# Side-chain swaps on a three-helix minibinder facing a lysine-rich patch

The target is a DeoR C-terminal sensor domain-containing protein from Helicobacter. The site poses a mixed chemical problem. Target Lys75, Lys80 and Lys84 offer positive charge, while Glu107, Asp111 and Asp55 place negative charge nearby. Between them lie greasy Val77, Phe78 and Ile85, and polar Gln81. A binder must satisfy all of these at once. Every structure and every binding outcome below is computed, not measured.

Target sequence: MIILNHSLLETLEIKLINTKEELENTLPSDFLVIGSLELAKFAKLQGIDYAFLGDGVTKALMASSLGAKYLLCKKLVFAKQMQKIAENYLLDMKIISIIHDEKEIEEIATDGIDGVIFWNN

The starting design is a 69-residue minibinder that meets this patch with helices 2 and 3 and the loop between them.

Starting design: NPPPTPDDRRARELIAEIRDLAENEGMNERDARDLLEMLAEGGQSVRGLEILVEVARDLVEVARAAAAQ

## D34Y

Asp34 sits on helix 2 of the binder. The D34Y mutant is expected to be a far weaker binder, so the starting design remains the running best. Asp34 rests against target Lys75; with tyrosine, the model finds no trustworthy bound arrangement, so there are no new contacts to read. A plausible reason is that the swap replaces a small acid beside a lysine with a bulky, uncharged ring.

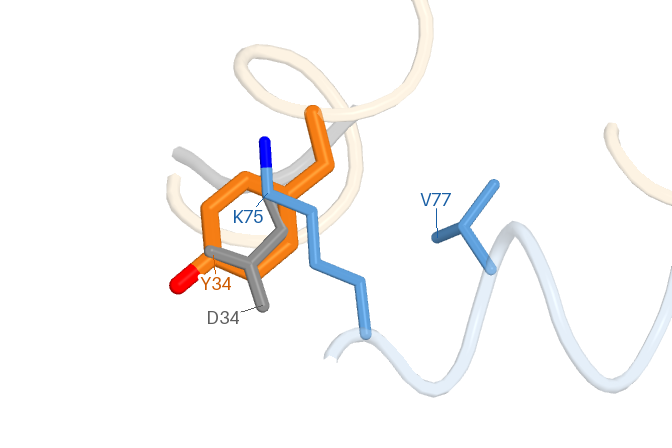
Close-up of D34Y with target Lys75 and Val77; the old side chain is gray, the new one orange and the target's residues blue. Dashes in these pictures mark polar contacts in a single prediction; the text goes by what most predictions agree on, which may be fewer bonds.

## L52I/E54D/D58N

These three swaps all fall on helix 3. Together, their predicted effect is strongly negative, and the mutant is set aside. Beforehand, Leu52 packs against target Gln81, while Glu54 and Asp58 both form salt bridges with Lys84. Afterwards no reliable pose remains. D58N removes a negative charge that faces a lysine, which may contribute, but the trial cannot separate the three swaps.

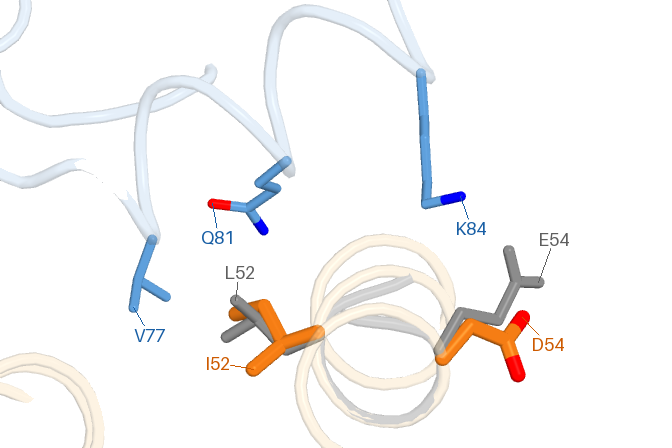
Close-up of L52I and E54D, laid onto the earlier design's pose, with target Val77, Gln81 and Lys84.

## D58E

Here position 58 on helix 3 keeps its charge but gains length. The D58E mutant is expected to be a stronger binder and becomes the running best. Asp58 pairs with target Lys84 alone, whereas Glu58 forms salt bridges with both Lys80 and Lys84. The longer acid probably helps by reaching a second lysine.

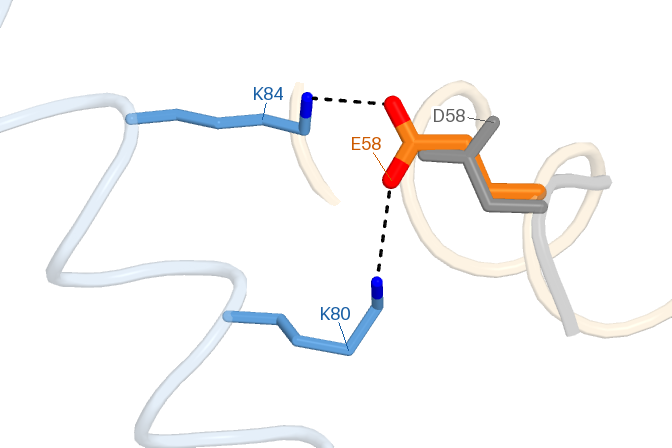
Close-up of D58E with target Lys80 and Lys84.

## A11K

Residue 11 lies on helix 1, away from the interface. A11K is computed to be favorable and is carried forward. Neither Ala11 nor Lys11 holds a steady contact with the target, so the contacts offer no explanation for the gain.

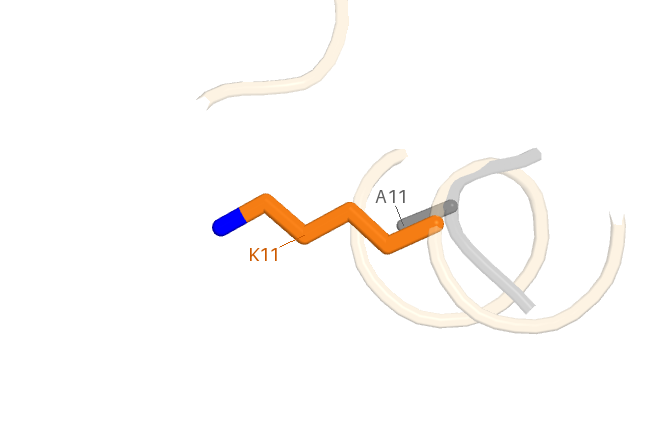
Close-up of A11K, with no target residue near enough to be drawn.

## N28K

Asn28 occupies the loop before helix 2 and makes no steady contact. Swapping it for lysine leaves predicted affinity about the same, and the running best stands. Lys28 does form a salt bridge with target Glu107, and binder Asp31 no longer sits near that glutamate as a like charge. Both changes look helpful, yet no net gain is predicted; perhaps a pairing this exposed is worth little.

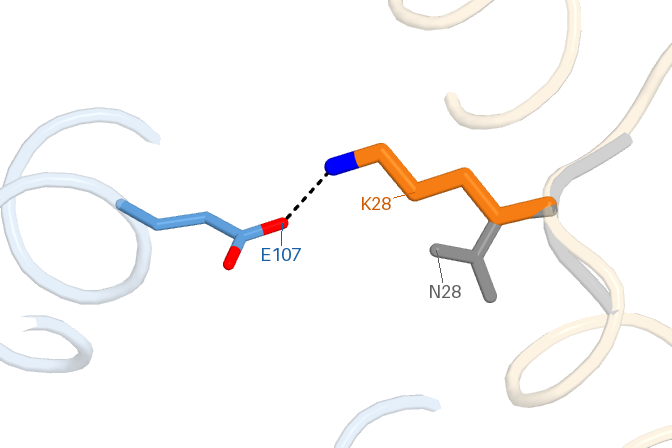
Close-up of N28K with target Glu107.

## E54P/V55A

Two neighbors on helix 3 change together. Predicted affinity falls steeply, and the mutant is not kept. In the running best, Glu54 only grazes target Lys84, while Val55 packs against Lys80 and Lys84. The double mutant has no dependable pose. Proline fits poorly inside a helix, which may be the larger problem, although V55A also trims a packing side chain and neither swap is tested alone.

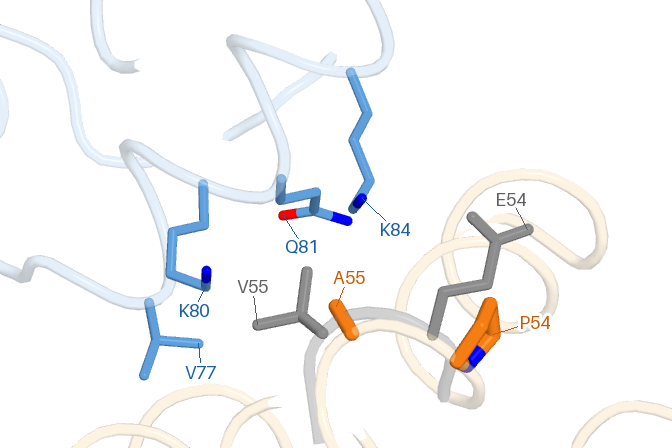
Close-up of V55A and E54P, laid onto the earlier design's pose, with target Val77, Lys80, Gln81 and Lys84.

## P3N/E37I/V62E

These swaps touch the N-terminal loop, helix 2 and helix 3. The combination is expected to help, and it becomes the running best. Residue 3 has no steady target contact before or after. Glu37 gives up its salt bridge with target Lys75, leaving Ile37 at the edge of that lysine. Val62, previously without a contact, becomes a glutamate that bridges Lys80, though it also lies near the like charge of Asp111. The new bridge may outweigh the lost one, but the gain belongs to the set.

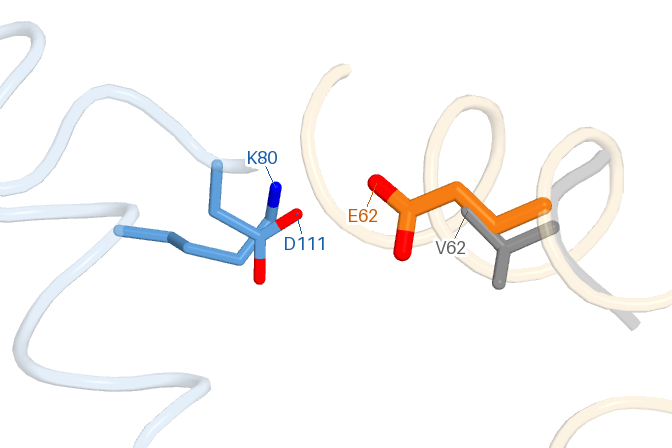
Close-up of V62E with target Lys80 and Asp111.

## I37M/I51M

Both isoleucines, one on helix 2 and one on helix 3, become methionine. The mutant is computed to be highly unfavorable, and the running best is unchanged. Position 37 stays at the margin of target Lys75 either way. At position 51, isoleucine packs on Gln81, Lys84 and Ile85, while methionine keeps only the last two. The longer, unbranched side chain may fill this spot less well, though the pairing leaves the cause open.

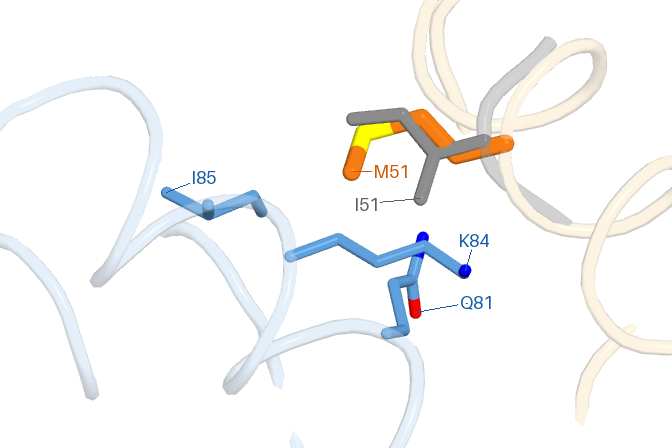
Close-up of I51M with target Gln81, Lys84 and Ile85.

## Q44M

Gln44 lies in the loop joining helices 2 and 3. Q44M is expected to hurt, and it is dropped. Gln44 hydrogen-bonds to target Gln81; Met44 scarcely meets it. Binder Val55 now packs on Gln81, but this does not make up the difference. The likely reason is that methionine's side chain cannot replace the polar partner Gln81 had.

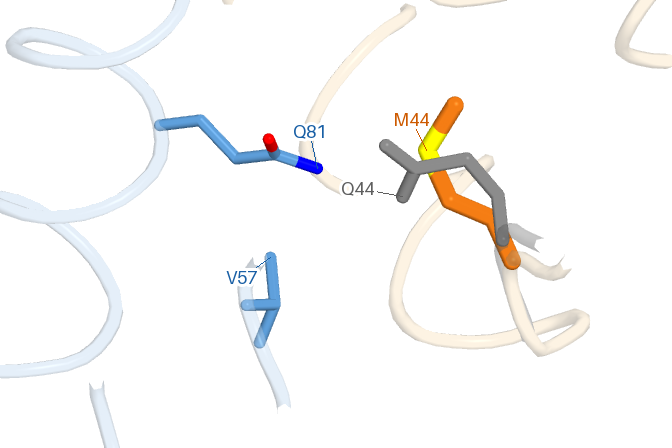
Close-up of Q44M with target Val57 and Gln81.

## D31S/I51V/E54R

One swap on helix 2 joins two on helix 3. The triple mutant is predicted to be a much weaker binder and goes no further. Ser31 removes a like charge near target Glu107 and lightly meets Val77; Val51 keeps all of isoleucine's contacts. Arg54, however, sits near Lys84 with the same charge. Elsewhere, binder Arg30 trades Glu107 for Glu104, Glu58 loses Lys80, and Leu59 no longer packs on Lys80. Repulsion at position 54 is a reasonable suspect, not an isolated cause.

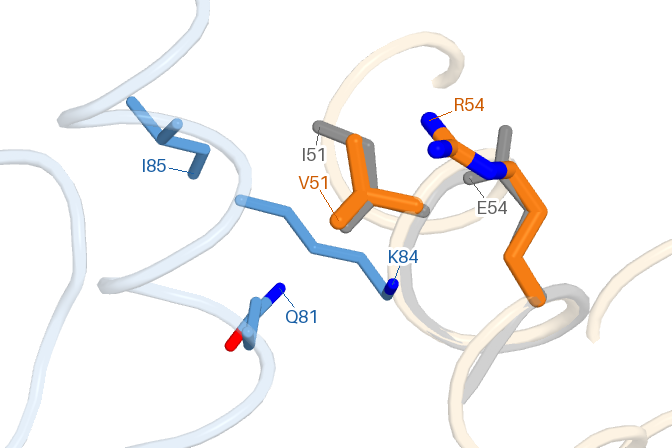
Close-up of I51V and E54R with target Gln81, Lys84 and Ile85.

## R30Q/D31S/L52R

Two helix 2 residues and one on helix 3 change here. The predicted effect is strongly negative, so the running best holds. Arg30 forms a salt bridge with target Glu107, Asp31 lies near that same acid, and Leu52 packs on Gln81. No convincing pose survives the swaps. R30Q discards a charge that suits Glu107, and L52R puts a charge where a greasy side chain packed; either could matter.

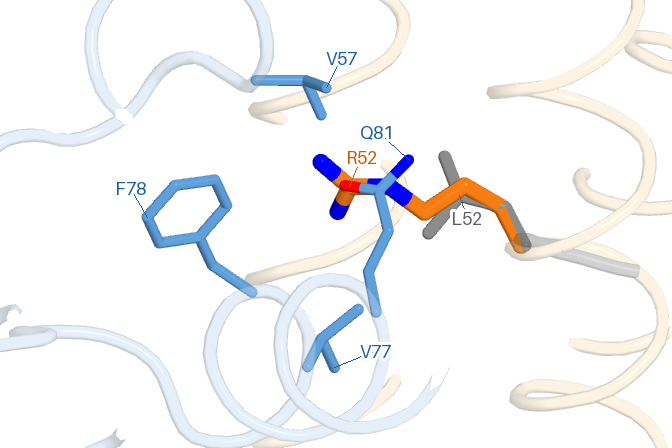
Close-up of L52R, laid onto the earlier design's pose, with target Val57, Val77, Phe78 and Gln81.

## N28K on the later background

The same loop swap is made again, now with Asn3, Ile37 and Glu62 in place. Predicted affinity is once more essentially unchanged, and the swap is not adopted. Lys28 again pairs with target Glu107, where Asn28 has no steady contact. On both backgrounds, this added salt bridge brings no clear predicted benefit.

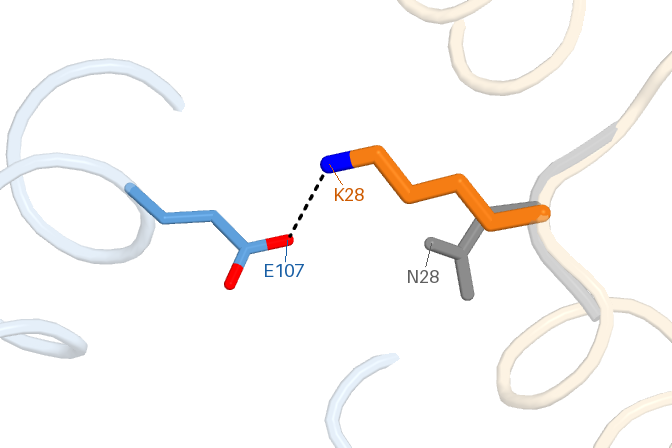
Close-up of N28K with target Glu107.

## G48H/I51T/L52Y

Three positions near the start of helix 3 change at once. The mutant is expected to be a far weaker binder and is discarded. Gly48 gives a backbone hydrogen bond to target Gln81, Ile51 packs on Gln81, Lys84 and Ile85, and Leu52 packs on Gln81. With the swaps, the model reaches no credible pose. Two bulkier side chains and a more polar one may disturb the close packing, but their shares are unknown.

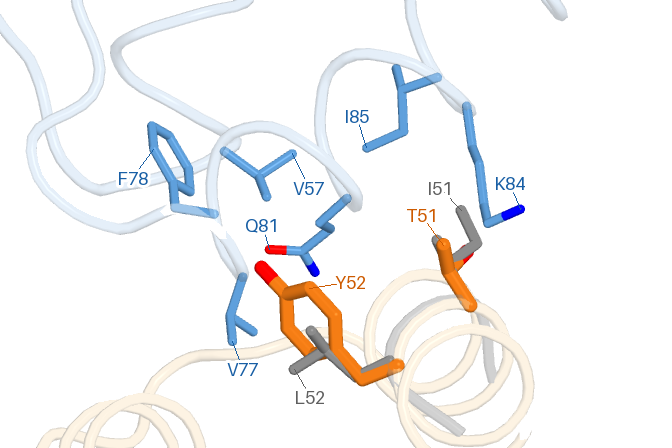
Close-up of I51T and L52Y, laid onto the earlier design's pose, with target Val57, Val77, Phe78, Gln81, Lys84 and Ile85.

## E58T

Position 58 on helix 3 changes alone. Predicted affinity drops severely with E58T, and the glutamate stays. Glu58 bridges target Lys80 and Lys84; Thr58 has no steady contact with either. Threonine is shorter and uncharged, so the loss of both pairings is the natural inference.

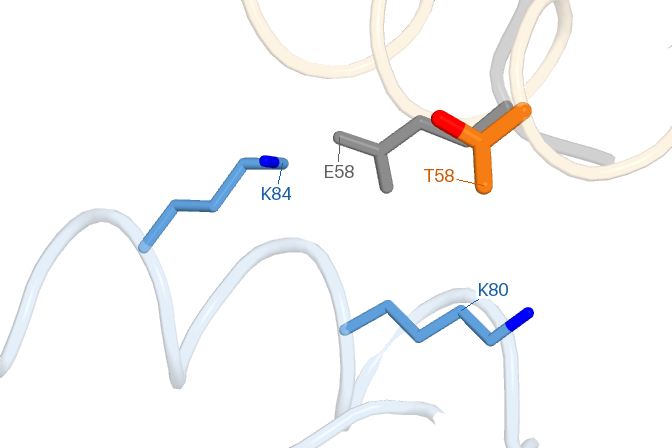
Close-up of E58T with target Lys80 and Lys84.

## R47E/G48A

These neighbors sit at the start of helix 3. The double mutant is expected to be a stronger binder and becomes the running best. Arg47 only brushes target Asn88, whereas Glu47 hydrogen-bonds to Tyr89. Ala48 preserves the backbone hydrogen bond to Gln81, and binder Val55 gains packing on Gln81. The new polar contact may help, but the two swaps cannot be credited separately.

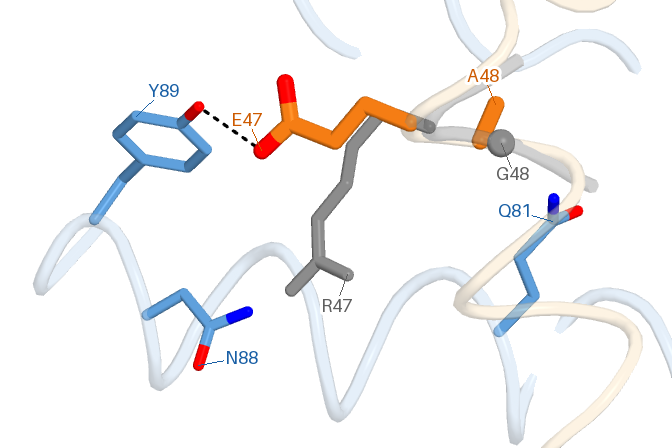
Close-up of G48A and R47E with target Gln81, Asn88 and Tyr89.

## M38D

Met38 lies on helix 2, facing the greasy part of the site. M38D is computed to be unfavorable, and methionine is retained. Met38 packs on target Lys75, Val77 and Phe78; Asp38 instead forms a salt bridge with Lys75. Binder Val55 picks up Val77 while Asp31 loses it, and Glu41 moves away from the like charge of Asp55. One salt bridge probably does not repay the lost hydrophobic packing.

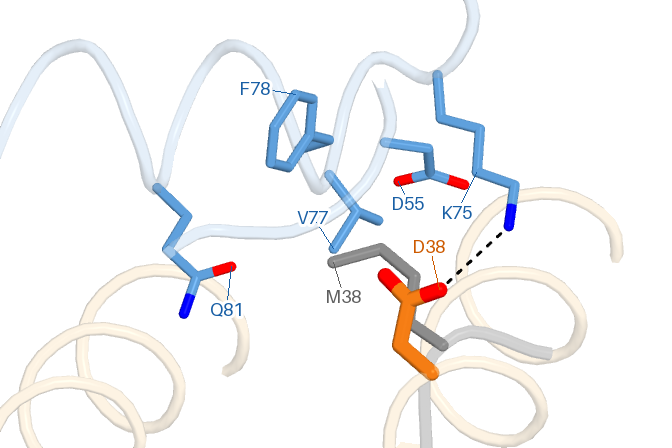
Close-up of M38D with target Asp55, Lys75, Val77, Phe78 and Gln81.

## The final design

The overall best is the R47E/G48A mutant, which also carries P3N, A11K, E37I, D58E and V62E. It is predicted to bind far more strongly than the starting design.

Final design: NPNPTPDDRRKRELIAEIRDLAENEGMNERDARDLLIMLAEGGQSVEALEILVEVARELVEEARAAAAQ

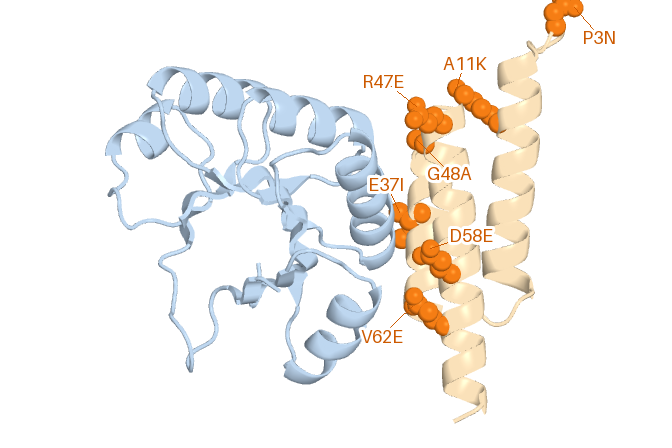
The whole final complex, with the target pale blue, the binder pale orange and the side chains that differ from the start shown as orange spheres.

## What this target wants from a binder

The predictions favor acids on helix 3 facing the target's lysines. Position 58 gives the clearest lesson: glutamate is preferred to aspartate, and threonine costs a great deal. Glu62 may add to this by reaching Lys80, although it arrives with other swaps.

Helix 2 needs a greasy side chain at position 38, where Met38 covers Val77 and Phe78, and a small acid at position 34 beside Lys75. The loop favors glutamine at position 44, to hydrogen-bond with Gln81. On helix 3, Ile51 and Leu52 appear best left alone, since every mutant that alters either fares far worse, though always in combination. Alanine is tolerated at position 48, and Glu47 beside it may help through Tyr89.

The predictions advise against trading buried packing for a lone charge, placing positive charge near Lys84, or putting proline within helix 3; the last two warnings rest on combined swaps. An extra salt bridge is no guarantee either, as Lys28 shows. Finally, A11K is a reminder that some predicted gains have no explanation in the contacts.